Q: What stands out on the target's surface, and what are the two starting sequences? The target is the DUF5611 domain-containing protein from Thermoplasmatales, and the binder is a nanobody.
Target: MVRDYPVKRNFKTDLETLLSKCRTYDPEANARDGHIFMSVPGLKRIEIYAEGKKIFVTTETDTGYREPEKTVKIYNALIEDLTGYSAKERKKMLTK
Starting nanobody: QVQLVESGGGLVQAGGSLRLSCAASESTFNIAVVGWFRQAPGPEREFVATIQTRFGLIYYRNSVKGRFTISRDNAKNTVYLQMNNMKPEDTAVYYCAARARSPKNWDSWLQYWGQGTQVTVSS

This is the structural model for those sequences.
């Protein structure tokens, strides 16, 4: 599933910056053709790219992983690091 | 500023063990990622093992899985690399490196590096 996330005005969306942030969650995160590929516990594949002031994220769930609440916390932290918006802030944007 | 000081390097025969230590000048609470990297002859330092401190995520390079163990002692602000069943291919300068939790910029994913410690595995 592809999701898009707005990025705060002062956050950089260039590939090098995004990859640097991703590597705090997966030191083997890599970039190919302007897209970042990585994994975390519970998400065996995450693909990320930026266009304008948005990032686009595709995920593939590891259905065998037994701690899905931990996965959600990690994913939300990753998205907050990339965009500057917490999950709470993003939820408020959708309901406004 | 975080200062990192490695110790424990040296010469070991193949199949042997060494334990590296990395003392940090600052609480690991302020460090987002800490770990070990190595450089053999060649242009690039390669990832060996890291700890992501917020969620306790531990990663190993595939070639060291089952042989190397990264750990930390938060009371001592120290990170360890236990290297067992060492092979000549493990010969390298080993670096401790870290990323701050709230860095000034994100241009480099690791901001702090130790001076390195030589590890040599003889056959």
């Amino acid at each position: 599933m592809v999701r898009d996330y707005p990025v705060k005005r002062n956050f950089k969306t260039d590939l090098e910056t995004l990859l640097s942030k991703c590597r705090t969650y997966d030191p083997e995160a890599n970039a190919r053709d302007g897209h970042i590929f990585m994994s975390v516990p519970g998400l065996k594949r995450i693909e990320i790219y930026a266009e304008g002031k948005k990032i686009f994220v595709t995920t593939e769930t590891d259905t065998g992983y037994r701690e899905p609440e931990k996965t959600v916390k990690i994913y939300n932290a990753l998205i907050e690091d990339l965009t500057g918006y917490s999950a709470k802030e993003r939820k408020k944007m959708l309901t406004k | 500023q975080v200062q990192l000081v490695e110790s424990g390097g040296g010469l070991v025969q193949a199949g042997g063990s060494l334990r590296l230590s990395c003392a940090a000048s600052e609480s690991t609470f302020n460090i987002a990622v800490v770990g070990w990297f190595r450089q053999a002859p060649g242009p690039e330092r390669e990832f060996v093992a890291t700890i992501q401190t917020r969620f306790g995520l531990i990663y190993y390079r595939n070639s060291v899985k089952g042989r190397f163990t990264i750990s930390r002692d938060n009371a001592k602000n120290t990170v360890y690399l236990q290297m067992n069943n060492m092979k000549p291919e493990d010969t390298a300068v080993y670096y401790c490196a870290a990323r701050a939790r709230s860095p000034k910029n994100w241009d480099s994913w690791l901001q702090y590096w130790g001076q390195g410690t030589q590890v040599t595995v003889s056959s």

A: The most distinctive residue is the target's Tyr25, an aromatic side chain at the end of a helix, where the chain turns into the loop residues Asp26, Pro27 and Glu28. On one side lie the target's Ser20, Lys21 and Thr24; on the other, Lys73, Ile74 and Ala77 line a second helix. The nanobody's Phe55 and Tyr59 both touch Tyr25, Leu57 sits between Pro41 and Ile74, and Trp106 and Trp109 cover the Ser20 side. Numbers run sequentially along each chain, not in an antibody scheme. Nothing has been tested at the bench: the structures and every effect on binding come from a model.

Q: Start with the nanobody's Phe55, in CDR2, and Trp106, in CDR3. What does the mutant Phe55Trp with Trp106Asn do?

A: It is predicted to be harmful, so the starting design stays the current lead. Trp55 keeps Lys73, Ile74 and Ala77 but loses Tyr25. Trp106 had lain against Thr17 and Lys21, with its backbone hydrogen-bonded to Ser20; Asn106 holds none of this. A small polar side chain probably cannot replace that aromatic surface, though the two substitutions are not separated.

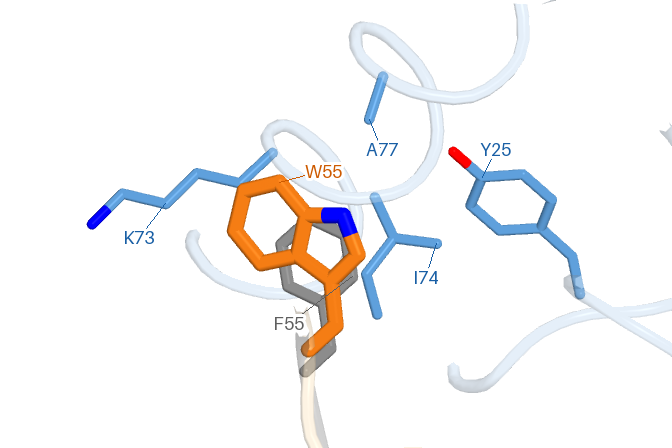
Phe55Trp beside the target's Tyr25, Lys73, Ile74 and Ala77, with the old side chain gray, the new one orange and the target's residues blue. Throughout, dashed lines are the polar contacts of just the one model drawn; the text follows the consensus of the predictions, so the two can differ.

Q: Next is a mutant with Asn30Ser in CDR1, Gln52Asn and Arg54Lys in CDR2, and Arg101Pro in CDR3. How does it compare?

A: This one is predicted to be strongly harmful, and the lead is unchanged. Asn52 does gain a side-chain hydrogen bond to the backbone of Thr24, where Gln52 only grazed Thr24 and Tyr25. Lys54 makes slight contact with Ala77, and positions 30 and 101 touch nothing before or after. Elsewhere, the binder's Asp107 picks up Phe11, the backbone of Lys12 and a salt bridge with Lys21, while Arg99 loses Thr24 and Trp106 loses Ser20 and Lys21. Proline stiffens a chain, so Arg101Pro may disturb CDR3, but the contacts do not settle the cause.

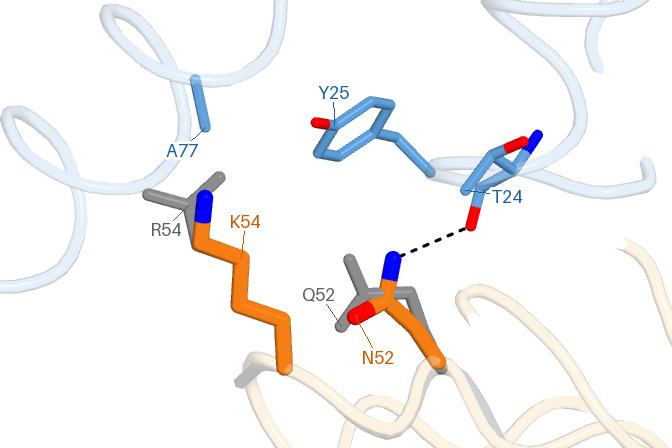
Gln52Asn and Arg54Lys near the target's Thr24, Tyr25 and Ala77.

Q: What about Leu57His and Tyr59Trp in CDR2 together with Asp107Asn and Ser108Gly in CDR3?

A: Binding is predicted to suffer, a harmful result that leaves the lead in place. His57 still reaches Pro41 but loses Ile74, perhaps because it is more polar than leucine. Trp59 keeps all of Tyr59's contacts, including the hydrogen bond to Tyr25's backbone, and adds Val40 and Pro41. Asn107 only grazes Thr17, and Gly108 gains a backbone hydrogen bond to Ser20. Against those gains, Phe55 loses Tyr25, Arg99 loses Thr24 and Trp109 loses Ser20.

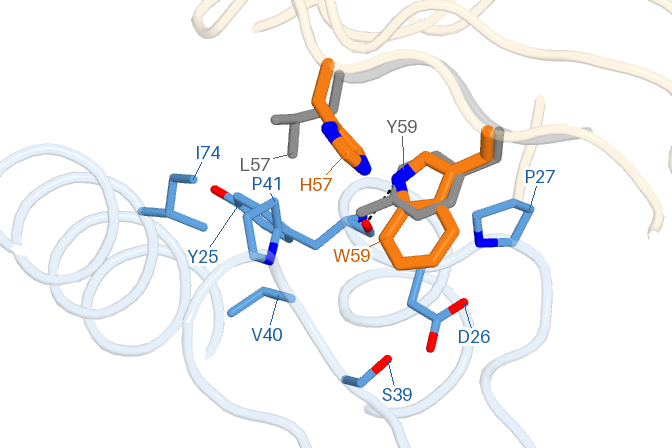
Leu57His and Tyr59Trp around the target's Tyr25, Asp26, Pro27, Ser39, Val40, Pro41 and Ile74.

Q: The same region can be changed differently: Leu57Ile, Tyr59Met, Trp106Glu and Asp107Trp. What is the outcome?

A: Harmful again, by prediction, and not carried forward. Ile57 keeps Pro41 and Ile74 and adds Tyr25, but Met59 retains only Pro27, without Tyr59's hydrogen bond to Tyr25's backbone. Glu106 touches nothing, whereas Trp107 now covers Lys21. Thr50 gains Pro27 and Asn105 gains the backbone of Asn10, while Arg99 loses Ser20 and Thr24 and Trp109 loses Ser20. A likely factor is the loss of aromatic surface at 59 and 106, though four substitutions share the result.

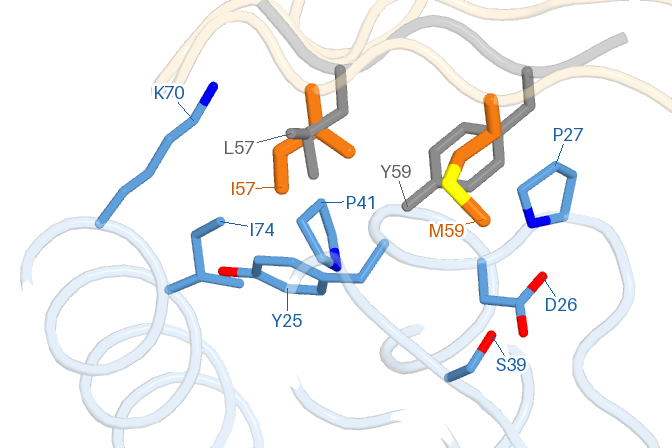
Leu57Ile and Tyr59Met near the target's Tyr25, Asp26, Pro27, Ser39, Pro41, Lys70 and Ile74.

Q: Now a mutant with Ala32Arg in CDR1, Thr50Pro and Gln52Asn in CDR2, and Ser108Thr in CDR3. Does it change the picture?

A: Yes: it is predicted to be helpful, and all four substitutions enter the current lead. Arg32 forms a salt bridge with Asp81 where alanine touched nothing, a natural match of opposite charges. Pro50 rests against Pro27, which Thr50 only brushed, and Asn52 hydrogen-bonds the backbone of Thr24. Thr108 stays at the edge of Ser20. Trp106 and Trp109 both gain Thr24, while Arg99 loses Ser20 and Thr24. No single change can claim the gain.

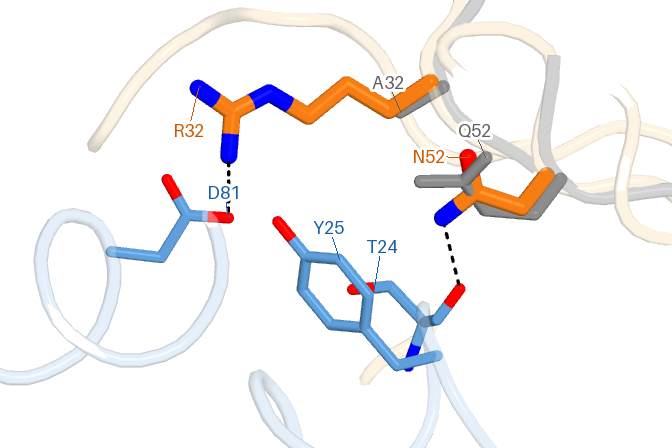
Ala32Arg and Gln52Asn near the target's Thr24, Tyr25 and Asp81.

Q: On that lead, what happens with Phe55Asp and Asp107Val?

A: The pair is predicted to be severely harmful, so the lead stands. The model cannot settle on a binding arrangement, and new contacts cannot be read. Phe55 had covered Tyr25, Lys73, Ile74 and Ala77; Asp107 had only brushed Glu16 and Ser20. A small charged side chain is probably a poor replacement for an aromatic one beside Ile74 and Ala77, though Asp107Val came along too.

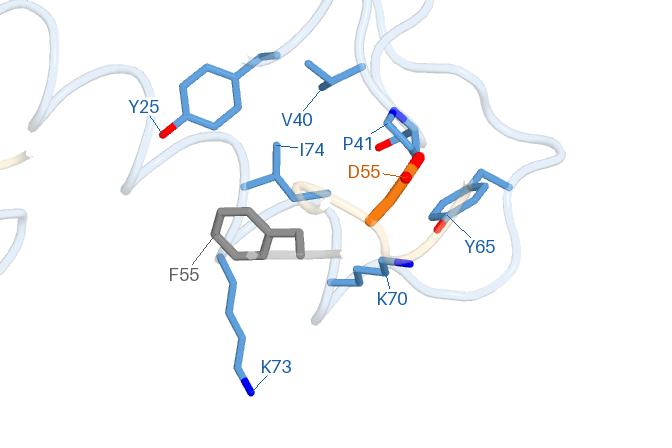
Phe55Asp, laid onto the earlier design's pose, near the target's Tyr25, Val40, Pro41, Tyr65, Lys70, Lys73 and Ile74.

Q: And Ile31Phe in CDR1 with Thr53Ile in CDR2?

A: That pair is predicted to be helpful, and both substitutions join the current lead. Neither position touches the target before or after, and no other contact changes. Both new side chains are hydrophobic, but the contacts offer no explanation for the benefit.

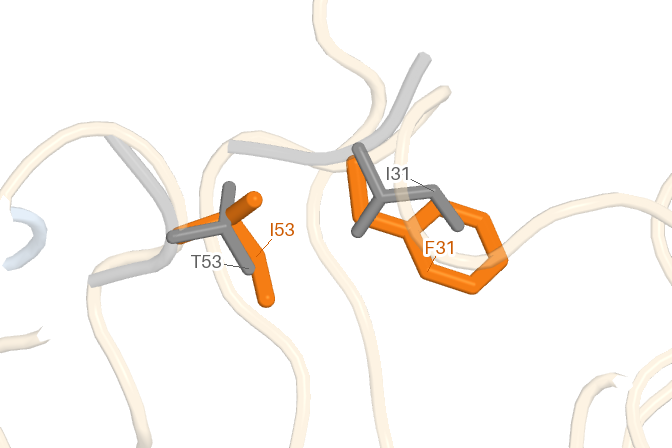
Ile31Phe and Thr53Ile, with no target residue close enough to be drawn.

Q: Consider Val33Phe in CDR1, Asn52Ser and Leu57Phe in CDR2, and Trp106Tyr in CDR3.

A: The prediction is strongly harmful, and none of the four is kept. Phe33 reaches Tyr25 and Pro27 as well as Val33's partner Thr24, and Phe57 keeps Pro41 and Ile74. But Ser52 loses the hydrogen bond to Thr24's backbone, and Tyr106 loses everything Trp106 held: Thr17, Ser20, Lys21 and Thr24. The whole pose shifts, Phe55 leaves Lys73, and Trp109 trades Ser20 and Arg23 for Lys21. The added bulk at 33 may push the binder out of place, but that is only one possibility among four changes.

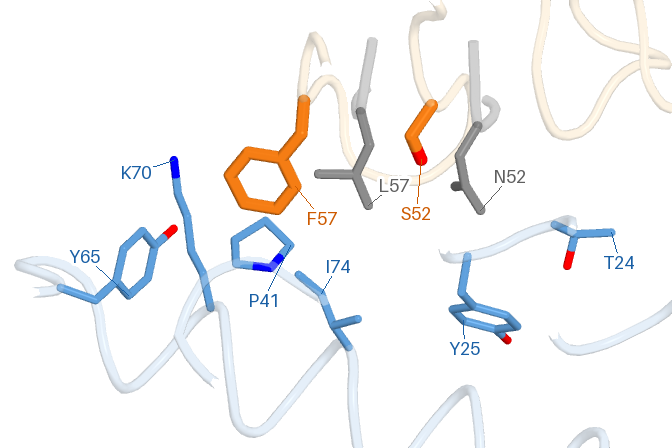
Asn52Ser and Leu57Phe near the target's Thr24, Tyr25, Pro41, Tyr65, Lys70 and Ile74.

Q: What if only two of those positions change, as Val33Asn and Leu57Phe?

A: Still strongly harmful by prediction; the lead holds. Asn33 keeps Thr24 and adds a hydrogen bond to its backbone, and Phe57 keeps both of leucine's partners. Yet the pose shifts again: Arg32 now touches Thr24, while Trp106 loses Thr17 and all contact with Ser20. Good local contacts evidently do not guarantee a good fit overall. Leu57Phe is common to both shifted mutants, but neither tests it alone.

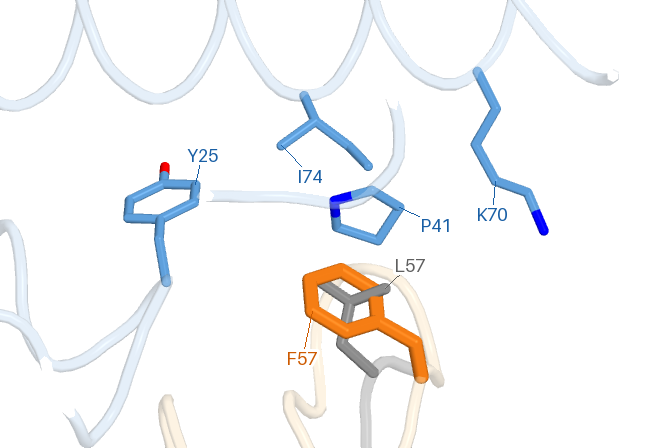
Leu57Phe near the target's Tyr25, Pro41, Lys70 and Ile74.

Q: Phe55Tyr is a gentler change. How does it fare alongside Asp107Ser?

A: Badly: the mutant is predicted to be strongly harmful and is set aside. Tyr55 keeps Tyr25 and Ala77 but loses Lys73 and Ile74, perhaps because its hydroxyl makes the ring more polar. Ser107 remains marginal. Arg99 gains a hydrogen bond to Ser20, but Trp106 loses Ser20 and Thr24, and Trp109 loses its backbone hydrogen bond to Ser20.

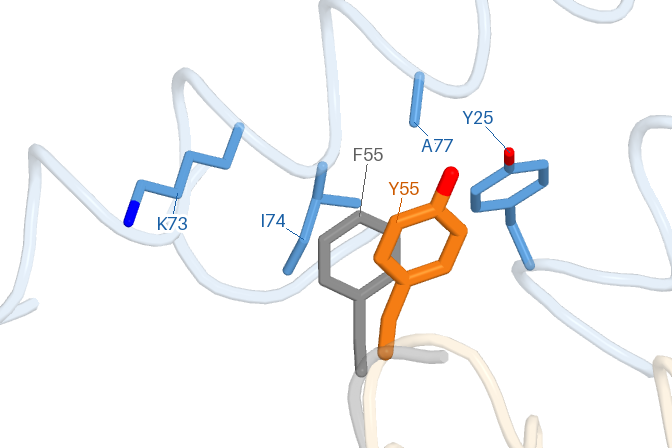
Phe55Tyr near the target's Tyr25, Lys73, Ile74 and Ala77.

Q: Next come Arg32Gly, Leu57Tyr, Trp106Tyr and Thr108Ile. What is predicted?

A: A strongly harmful effect, with no change of lead. Gly32 has no side chain to pair with Asp81, so that salt bridge goes. Tyr57 keeps Pro41 and Ile74 and gains Tyr25, including a hydrogen bond to its backbone. Tyr106 keeps Thr17, Lys21 and the backbone hydrogen bond to Ser20, but no longer lies against Ser20 or Thr24. Ile108 still only skims Ser20. Arg99 gains hydrogen bonds to Ser20 and Thr24, while Trp109 loses both residues.

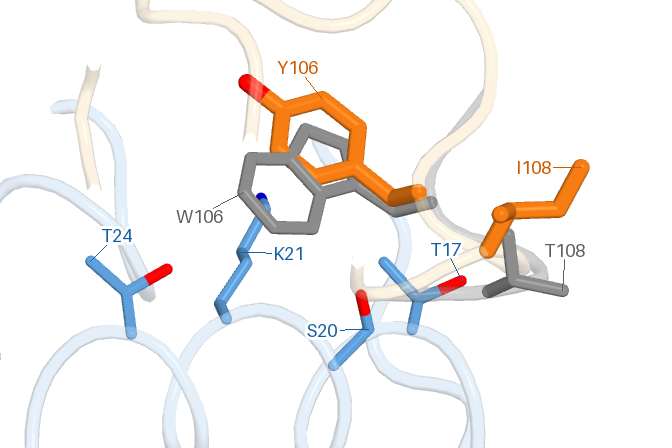
Trp106Tyr and Thr108Ile near the target's Thr17, Ser20, Lys21 and Thr24.

Q: Does Ala100Arg with Thr108Ser, both in CDR3, matter?

A: It is predicted to be harmless, with no real difference either way, so the lead is kept as it was. Position 100 touches nothing with either residue, and Ser108 makes the same faint contact with Ser20 as Thr108. With the contacts unchanged, a neutral result is unsurprising.

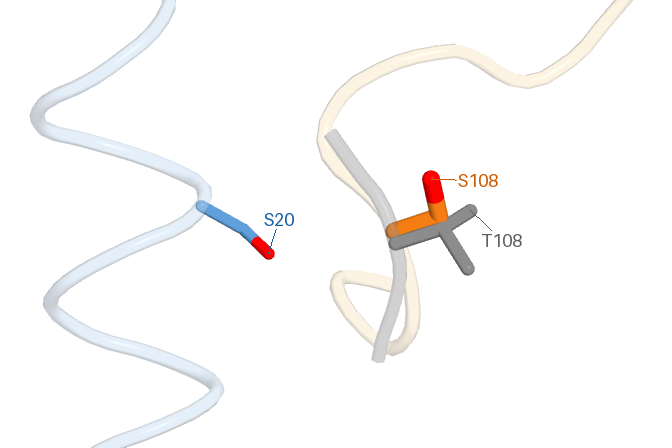
Thr108Ser near the target's Ser20.

Q: And Pro50Asp with Leu57Arg in CDR2?

A: Strongly harmful, according to the prediction, and rejected. No reliable arrangement emerges, so only the old contacts can be described: Pro50 against Pro27, and Leu57 against Pro41 and Ile74. Charged side chains probably suit these largely nonpolar neighbors poorly, though the two changes are not separated.

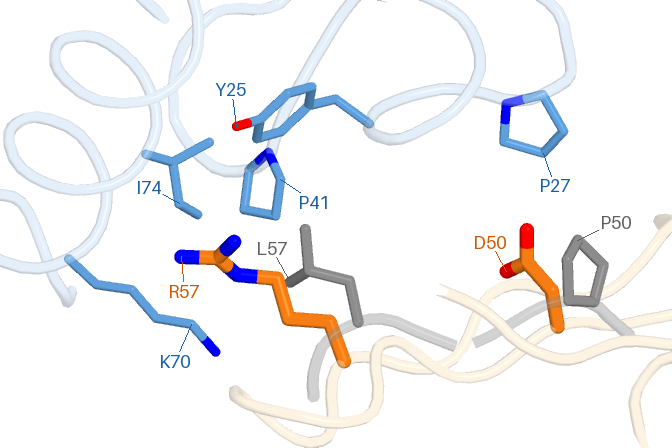
Pro50Asp and Leu57Arg, laid onto the earlier design's pose, near the target's Tyr25, Pro27, Pro41, Lys70 and Ile74.

Q: What about Pro103Asn with Thr108Ser in CDR3?

A: This mutant is predicted to be helpful, and both substitutions enter the current lead. Pro103 touched nothing; Asn103 lies against Phe11 and hydrogen-bonds Lys21, as a polar amide can. Ser108 still only skims Ser20. Since Thr108Ser was also part of the neutral mutant with Ala100Arg, Asn103 is the likelier source of the gain, though it is not tested alone.

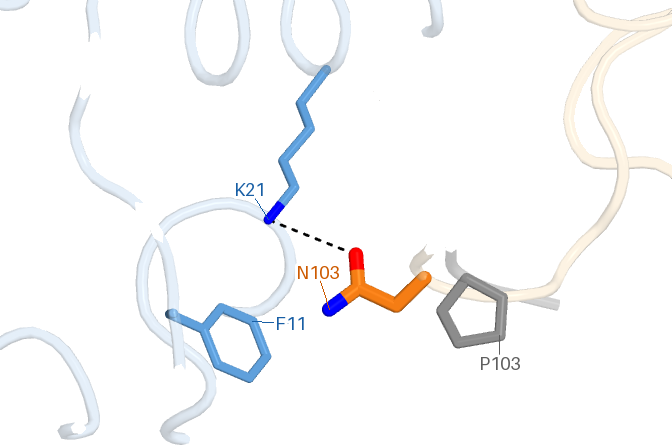
Pro103Asn near the target's Phe11 and Lys21.

Q: With that lead, how do Phe55Asn and Leu57Ile perform?

A: They are predicted to be strongly harmful together, and the lead remains. Asn55 only grazes Tyr25 and Ile74, losing most of what Phe55 covered, while Ile57 keeps Pro41 and Ile74. Arg54 gains a salt bridge with Asp81, but Asn103 loses its hydrogen bond to Lys21. The small, polar Asn55 probably leaves the hydrophobic patch underfilled.

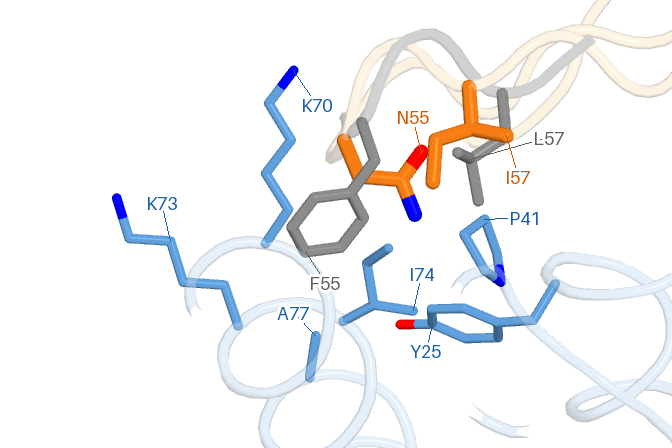
Phe55Asn and Leu57Ile near the target's Tyr25, Pro41, Lys70, Lys73, Ile74 and Ala77.

Q: And Asn52Tyr, Tyr59Val, Asn103Trp and Trp106Tyr together?

A: The combination is predicted to be strongly harmful and is not adopted. The model finds no dependable pose, so new contacts cannot be compared. At stake were Asn52's hydrogen bond to Thr24's backbone, Tyr59's contact with Pro27, Asn103's contacts with Phe11 and Lys21, and Trp106's broad coverage from Thr17 to Thr24. Changing all four at once probably removes too much, but no one position can be blamed.

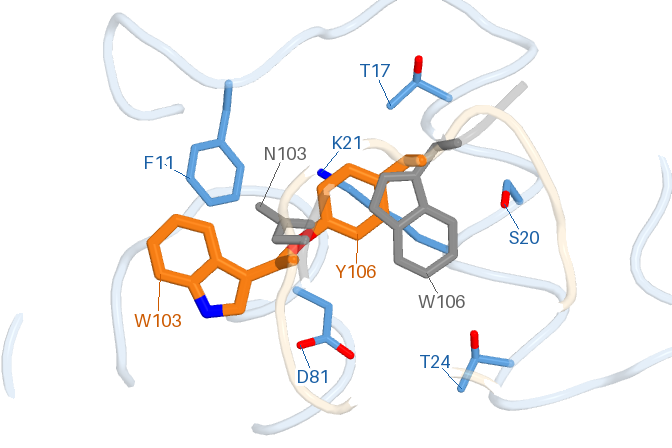
Asn103Trp and Trp106Tyr near the target's Phe11, Thr17, Ser20, Lys21, Thr24 and Asp81.

Q: Which design leads overall, and how does it differ from the start?

A: The best is the lead that gained Asn103. It carries Ile31Phe, Ala32Arg, Thr50Pro, Gln52Asn, Thr53Ile and Pro103Asn, with position 108 back to its original serine. It is predicted to be a large improvement on the start.
Final nanobody: QVQLVESGGGLVQAGGSLRLSCAASESTFNFRVVGWFRQAPGPEREFVAPINIRFGLIYYRNSVKGRFTISRDNAKNTVYLQMNNMKPEDTAVYYCAARARSNKNWDSWLQYWGQGTQVTVSS

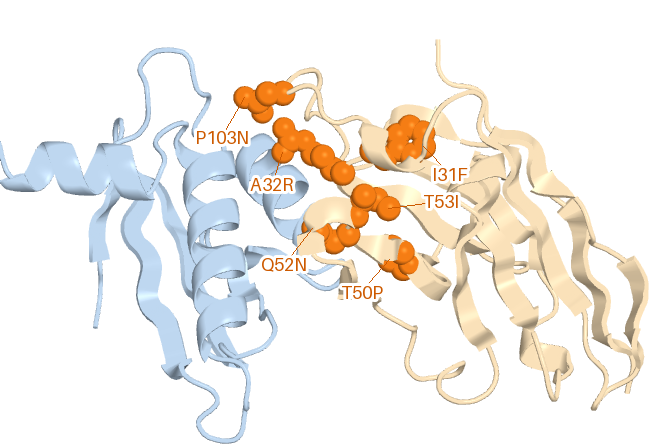
The whole final complex, with the target pale blue, the binder pale orange and the side chains that differ from the start shown as orange spheres.

Q: So what does this target want from a binder?

A: The predictions favor a hydrophobic core with a few well-placed polar contacts. Phe55 suits the patch formed by Tyr25, Lys73, Ile74 and Ala77; tryptophan, tyrosine, asparagine and aspartate all appear in losing mutants. Leu57 suits Pro41 and Ile74, and every replacement there loses too, even those that keep both contacts. Trp106 is best left alone on the Ser20 side, as is Tyr59 by Pro27. All these warnings come from combined substitutions, so they are strong hints, not proof.

Around that core, the predictions favor an arginine at 32 to pair with Asp81, a proline at 50 against Pro27, and an asparagine at 52 for Thr24's backbone, although Asn52 also appears in a losing mutant. Asparagine at 103, reaching Phe11 and Lys21, looks useful as well. Phe31 and Ile53 are worth keeping, for reasons the contacts do not show. What to avoid is charge at 55 or 57, and trading away the core for one new hydrogen bond.